# Tuning an antibody Fv against a DUF1491 protein

The target was a DUF1491 family protein from Hyphomicrobiales: MRLKSAIFVSALLRRAQVEGAYGVVVRRGSEEAGAIFVKASRLDGTAALYGPAPQSAFDEGAPGDRLFSVLVEPGRPEADADARIARELKFDPDIFVVEIEDRDGRHFLDLAKE

The starting antibody Fv was: VH: QVQLVQSGAEVKKPGSSVKVSCKASGGIIRMLEISWVRQAPGQGLEWMGSIFQIQDTENYAQKFQGRVTITADESTSTAYMELSSLRSEDTAVYYCARMGIRNIQHWGQGTLVTVSS VL: DIQMTQSPSSVSASVGDRVTITCRASQGIENDLNWYQQKPGKAPKLLIYAASDLSSGVPSRFSGSGSGTDFTLTISSLQPEDFATYYCQQLVSGITFGQGTKVEIK

Predicted complex (target, then binder):
Amino acid sequence: MRLKSAIFVSALLRRAQVEGAYGVVVRRGSEEAGAIFVKASRLDGTAALYGPAPQSAFDEGAPGDRLFSVLVEPGRPEADADARIARELKFDPDIFVVEIEDRDGRHFLDLAKE
Amino acid sequence: QVQLVQSGAEVKKPGSSVKVSCKASGGIIRMLEISWVRQAPGQGLEWMGSIFQIQDTENYAQKFQGRVTITADESTSTAYMELSSLRSEDTAVYYCARMGIRNIQHWGQGTLVTVSS
Amino acid sequence: DIQMTQSPSSVSASVGDRVTITCRASQGIENDLNWYQQKPGKAPKLLIYAASDLSSGVPSRFSGSGSGTDFTLTISSLQPEDFATYYCQQLVSGITFGQGTKVEIK
């Protein structure tokens, strides 16, 4: 059974806090199954964006895992991540939008191998 | 980079309203949390309220509740602060500011509003 | 509301002096305390966030310390461009600023 989106997000934010980063839910989506988008801001005007990886590329041995892919590369202007989020919201208003602020750009996600 | 450019100085009579604009260039206003902070001559900084359209939230300082309305227009990338029932004590420089998660990252240049009879 | 009290309200110092400004919160705010510099006729500028972290481009002569209720901004060797008013700010419960500390060059 896959974790509810709200539970995954809550655990992600707690982990960020434990590691000394700071995160917030920018916009709540569907509690059970909303796709999760994470903006990782570096506090220098740059940010990266991560979104759900294609499920076909996965690791069966990790039940409940969510894998993410890079949608906007680290080091790009924050506005690039924000523009992508705005487009995703127009397509699907039920997504979660999460931001993690960290000087080193940490995101605490499991990324798909590509 | 995001830059905040505010409308020009205004002179108003007591009892009237003022609406100050704040255009966010290089950014998307819906994705920005915008606060309004004022500063009376020779005085400190006073937060008035904020808007964050992606959350559908508006927050107002208790002192200004009922007199201030903060809005934003996505199509023009512009936030607005309207203060009604003006008094001479409302003479101040009004700043818009882009919030980060834990701080105020960018400030507009300020708009002087003078309320005099 | 969380009230922020700065001390002193002004300080007169010479170039090269160490200047210390304190800020006290009426309730605990952990490390959610920022410092801003404002020069006459200009908007405030972020110096320090999270009590002790320097904002990008801020000279290392500025430092911040403290947690809970008691916080300090230090300028280790005052420069002519540091003449300004300094504000602390919390955002744990709403947003409140200290009343400001004016630093004047003697």

The site combined a target helix (E78 to L89), strands carrying Y22 to R27 and V97 to E101, and loops bearing L43 and R103. CDR-H1 lay along the helix, CDR-H2 and CDR-H3 met the strands, and light-chain Y49 reached the loops.

Numbering is sequential along each chain, and each step was compared with the best design so far, called the reference. All structures and outcomes here were predicted by a model, and none was measured experimentally.

## Step 1

For heavy-chain I28->L + R98->G + light-chain D53->S, the prediction was much weaker binding. Heavy-chain I28 had rested on target D82 and A83, while heavy-chain R98 formed a salt bridge with target E78. Glycine cannot make that bridge, a plausible cost, but the variant had no reliable pose to inspect.

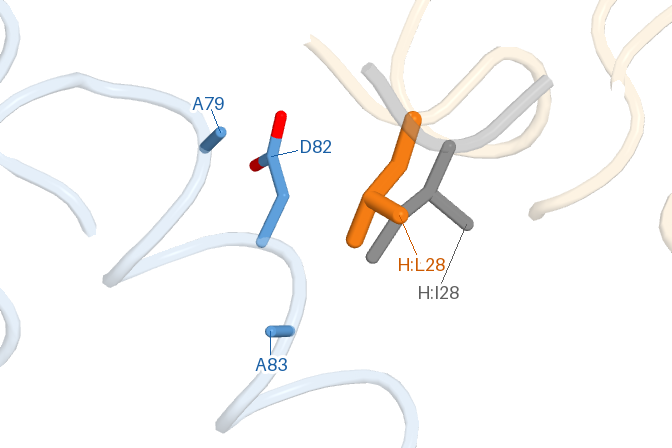
Heavy-chain I28->L overlaid on the earlier pose by target A79, D82 and A83, with the old side chain gray, the new one orange and target residues blue. In every panel, a dashed line is a polar contact in that particular model; the text counts only contacts that most of the models share.

## Step 2

Adding heavy-chain F52->Y + I54->T + light-chain L54->F was expected to weaken binding greatly. Heavy-chain F52 had touched target V26, and heavy-chain I54 lay against target V26, R27, L89 and V97. Small, polar threonine may suit that greasy patch poorly, though the model could not place this variant with confidence.

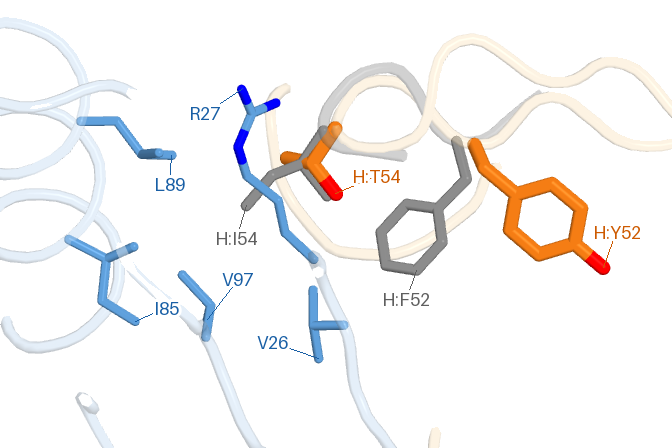
Heavy-chain I54->T + F52->Y overlaid on the earlier pose by target V26, R27, I85, L89 and V97.

## Step 3

Heavy-chain R102->K + light-chain D53->R improved on the reference in predicted binding. The lysine stayed against target Y22. Light-chain D53 had only grazed target R103, whereas the longer arginine hydrogen-bonded to the backbone of target G20 and leaned on Y22. That reach may explain the gain, and both mutations were carried forward.

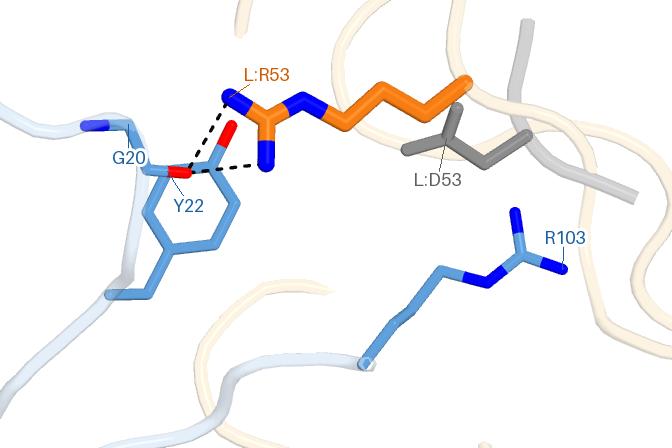
Light-chain D53->R with target G20, Y22 and R103.

## Step 4

With heavy-chain I28->V + G100->Q + light-chain A50->L, binding was predicted to be far poorer. The valine kept its helix contacts, but the glutamine only skimmed the target and the leucine loosened contact with target Y22. Heavy-chain I101 lost its packing on target G23 and E99 and its backbone hydrogen bond to E101, suggesting that added bulk had displaced CDR-H3.

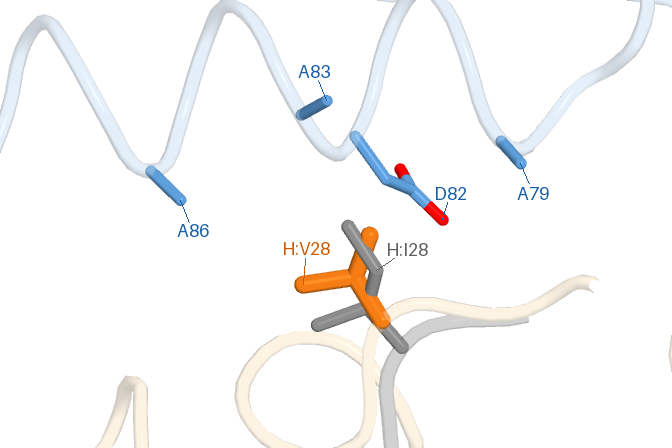
Heavy-chain I28->V with target A79, D82, A83 and A86.

## Step 5

Predicted binding after heavy-chain M31->I + D56->E + K102->Y deteriorated sharply. Heavy-chain M31 had lain on target D82 and I85, and heavy-chain K102 on target Y22. Branched or aromatic replacements may fit worse than those flexible side chains, but no dependable pose emerged to check this.

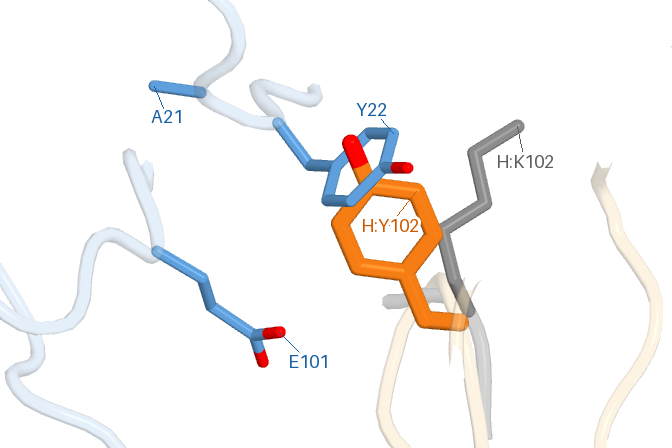
Heavy-chain K102->Y overlaid on the earlier pose by target A21, Y22 and E101.

## Step 6

The prediction for heavy-chain G26->D + D56->S + light-chain Y49->W was a large loss of binding. Both heavy-chain positions had been peripheral, while light-chain Y49 sat against target Y22. Tryptophan might have crowded that spot, although the uncertain pose left the cause open.

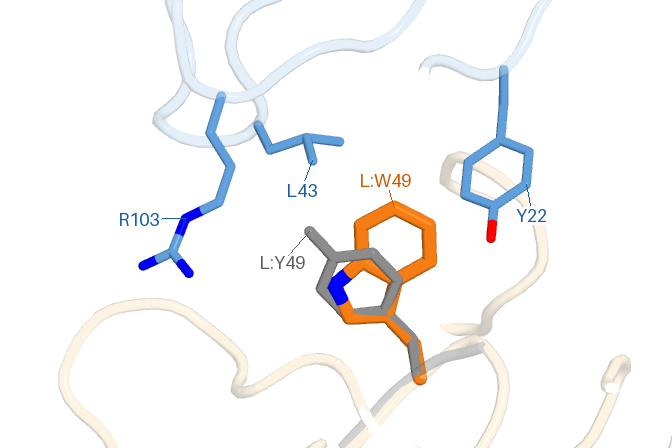
Light-chain Y49->W overlaid on the earlier pose by target Y22, L43 and R103.

## Step 7

Adding heavy-chain E33->K + G100->Q + light-chain G94->L was expected to tighten binding. The lysine and leucine made no lasting target contact, the glutamine brushed target L43 and E101, and heavy-chain Q105 lost a hydrogen bond to E101. These contacts did not explain the gain. All three mutations joined the reference, making the glutamine an unlikely sole cause of step 4's loss.

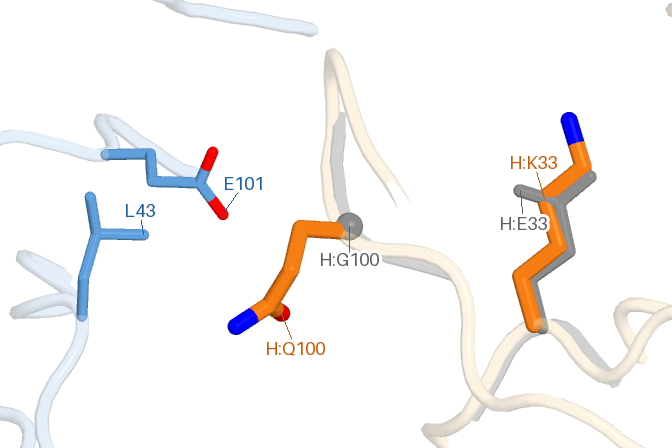
Heavy-chain G100->Q + E33->K with target L43 and E101.

## Step 8

Heavy-chain G27->R + I101->V + N103->D fell far behind the reference in predicted binding. The arginine gained salt bridges to target E78 and D82. However, the shorter valine gave up packing on target G23, V24 and E99, along with the backbone hydrogen bond to E101, and the aspartate sat near that same acid. Those costs probably outweighed the new bridges.

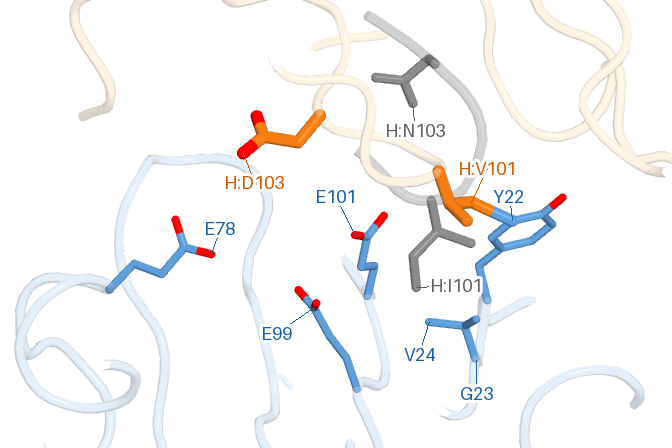
Heavy-chain I101->V + N103->D with target Y22, G23, V24, E78, E99 and E101.

## Step 9

With heavy-chain F52->Y + N103->T + light-chain Y49->I, binding was predicted to be comparable, so the reference stood. The new tyrosine still met target V26, and the threonine stayed clear of the target. The isoleucine kept contact with target Y22 but lost the hydrogen bond to R103, which thus seemed dispensable. Suspicion for step 2 shifted away from heavy-chain F52->Y.

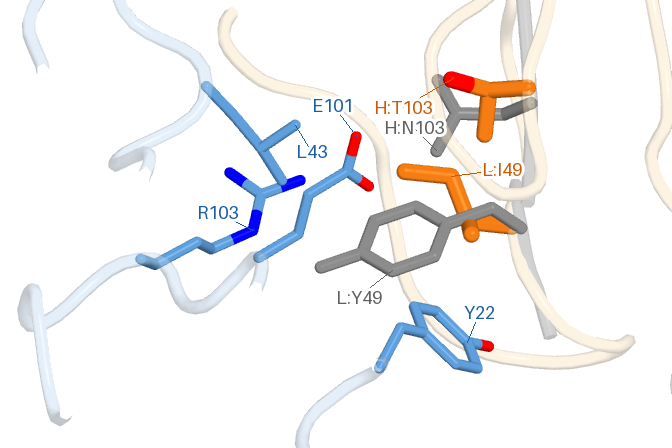
Light-chain Y49->I + heavy-chain N103->T with target Y22, L43, E101 and R103.

## Step 10

Modelled binding after heavy-chain I54->L + Q55->T + light-chain A50->K dropped steeply. The leucine only grazed target V26 and L89 and lost the backbone hydrogen bond to R27. The threonine lost glutamine's hydrogen bonds to the backbone of target V25 and V26. Lysine packing on target Y22 apparently could not offset this loosening of CDR-H2.

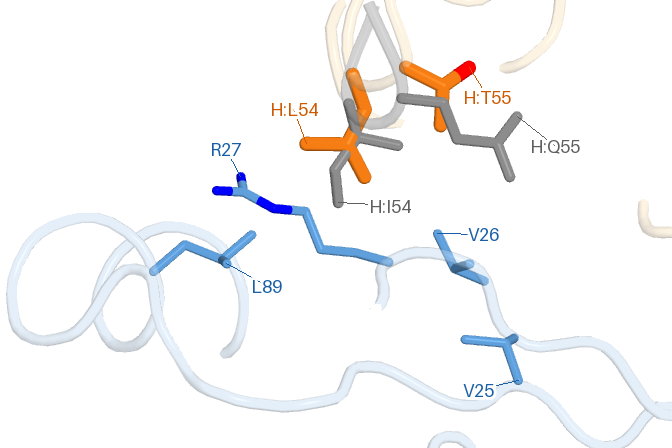
Heavy-chain I54->L + Q55->T with target V25, V26, R27 and L89.

## Step 11

For heavy-chain Q55->L + light-chain S56->Q, the computed result was greatly reduced binding. The leucine still lay on target V26 but could not hydrogen-bond to the strand's backbone. The light-chain glutamine made glancing contact with target L43 and D44, where serine had brushed R103. Either change could have been responsible.

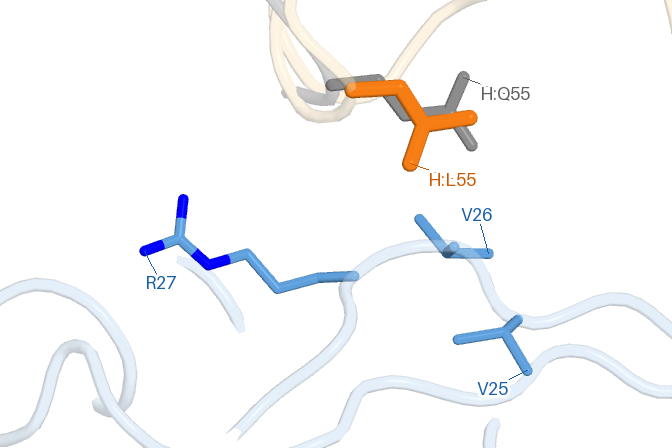
Heavy-chain Q55->L with target V25, V26 and R27.

## Step 12

Adding heavy-chain M31->N + light-chain S56->Y was expected to make binding much weaker. Asparagine gained a hydrogen bond to the backbone of target D82 but lost methionine's contact with I85, plausibly a poor trade for hydrophobic packing. The tyrosine only skimmed target L43 and R103, though enlarging light-chain S56 had now accompanied two predicted losses.

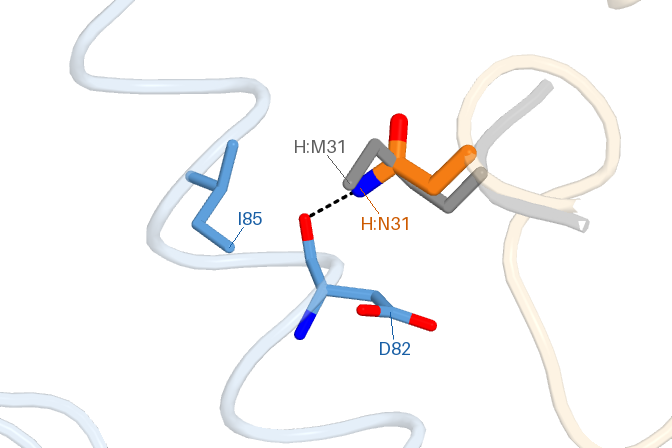
Heavy-chain M31->N with target D82 and I85.

## Step 13

Heavy-chain M31->F + R98->N + light-chain R53->H marked a large predicted regression. Phenylalanine added contact with target A86, but heavy-chain F52 came off target V26. The asparagine lost the salt bridge to target E78, and the histidine lost the hydrogen bond to target G20. Both arginines' polar links may have mattered.

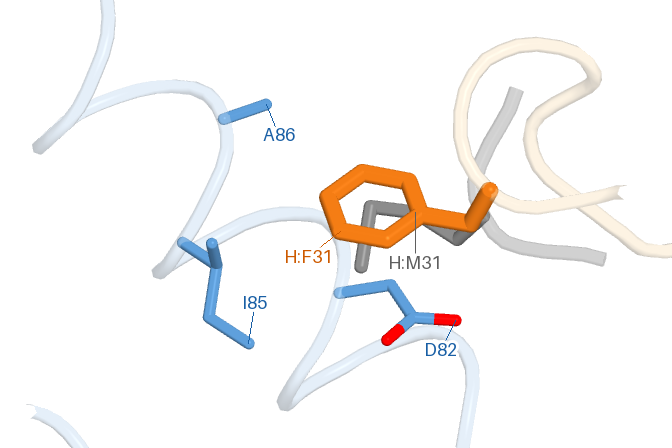
Heavy-chain M31->F with target D82, I85 and A86.

## Step 14

With heavy-chain I28->V + R30->L + light-chain S55->E, binding was predicted to be better, and all three entered the reference. Heavy-chain R30 had sat near target R27, a like charge, whereas leucine settled on target A86. The valine added target A79, heavy-chain M31 gained target V26 and V97, and the glutamate only brushed target R103.

Closer hydrophobic packing seemed the likeliest explanation. Relief of repulsion alone was less convincing, since that charge pairing had also vanished in several losing variants.

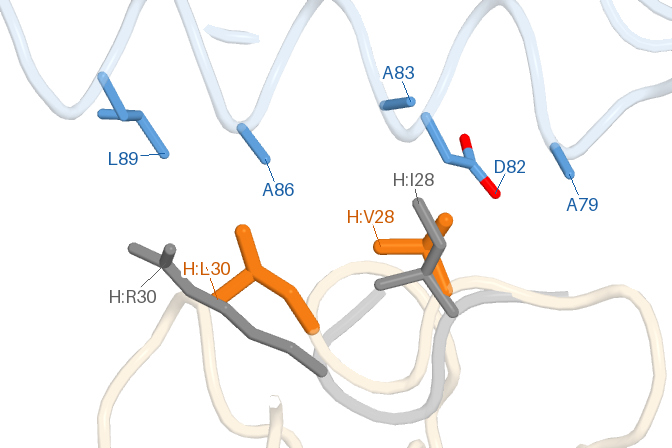
Heavy-chain I28->V + R30->L with target A79, D82, A83, A86 and L89.

## Step 15

Predicted binding after heavy-chain Q55->M + Q100->T + light-chain L54->Y remained comparable, leaving the reference unchanged. The threonine kept contact with target L43, and the tyrosine made no stable contact. Methionine stayed on target V26 without glutamine's hydrogen bond, so losing that bond probably did not explain step 11 by itself. A long, unbranched shape may have mattered more.

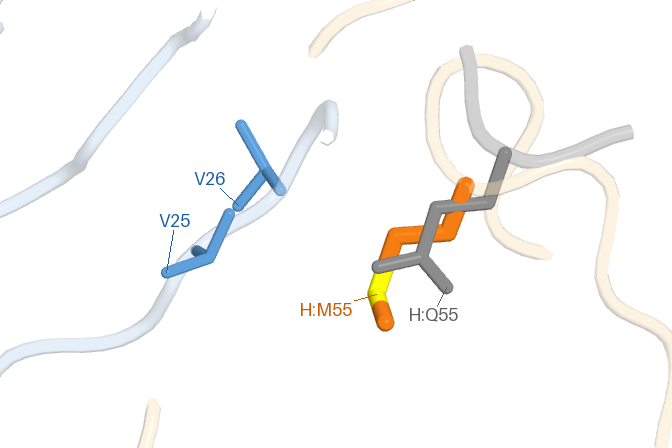
Heavy-chain Q55->M with target V25 and V26.

## Step 16

The prediction for heavy-chain V28->Y + I101->D + light-chain R53->M was far weaker binding. The tyrosine traded target A79 for A86 and gained a backbone hydrogen bond to D82, while the methionine lost the link to target G20. The aspartate kept only target Y22, losing G23, V24 and E101. An acid probably suited that partly greasy, partly acidic surface poorly.

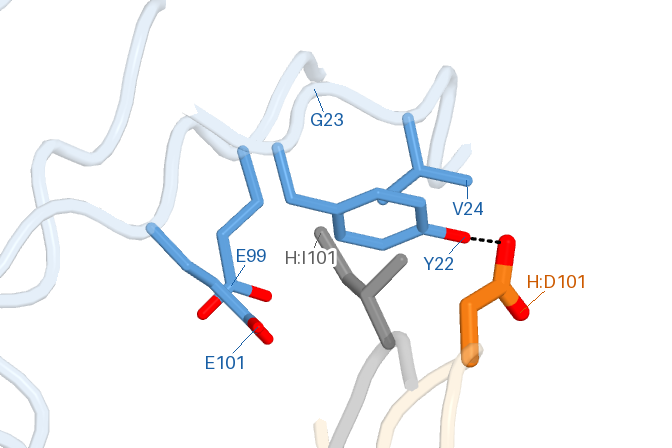
Heavy-chain I101->D with target Y22, G23, V24, E99 and E101.

## What the target wants

The best design came from step 14 and was predicted to bind far better than the start, with a confidently modelled interface: VH: QVQLVQSGAEVKKPGSSVKVSCKASGGVILMLKISWVRQAPGQGLEWMGSIFQIQDTENYAQKFQGRVTITADESTSTAYMELSSLRSEDTAVYYCARMQIKNIQHWGQGTLVTVSS VL: DIQMTQSPSSVSASVGDRVTITCRASQGIENDLNWYQQKPGKAPKLLIYAASRLESGVPSRFSGSGSGTDFTLTISSLQPEDFATYYCQQLVSLITFGQGTKVEIK

It carried heavy-chain I28->V + R30->L + E33->K + G100->Q + R102->K and light-chain D53->R + S55->E + G94->L.

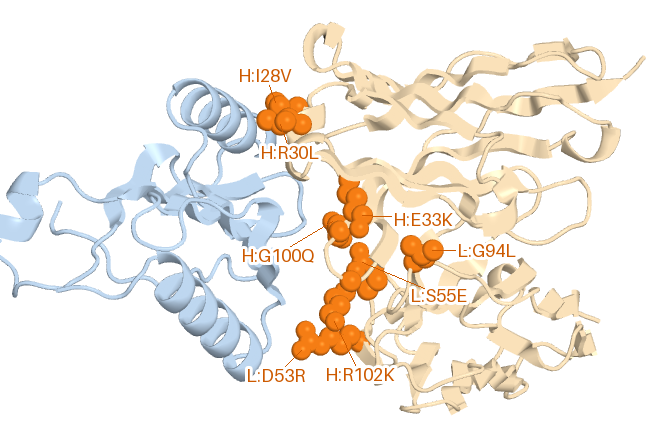
The final complex, with the target pale blue, the binder pale orange and side chains changed from the start as orange spheres.

Because mutations arrived in groups, the preferences at single positions are inferences. Along the target helix, the predictions favored modest hydrophobic side chains: heavy-chain V28 and L30, with flexible M31 reaching target I85 and V97. On the strands, they favored isoleucine at heavy-chain 54 and 101, each combining packing with a backbone hydrogen bond, to target R27 and E101 respectively. Beside target V26, heavy-chain 52 accepted phenylalanine or tyrosine, and heavy-chain 55 glutamine or methionine.

Long basic side chains were favored around this core: heavy-chain R98 paired with target E78, heavy-chain K102 against target Y22, and light-chain R53 reaching the backbone of target G20.

The predictions argued against replacing either central isoleucine, removing either arginine, putting a short polar residue at heavy-chain 31, or adding bulk at light-chain 49, 50 or 56. New polar contacts did not appear to compensate when the central packing was lost.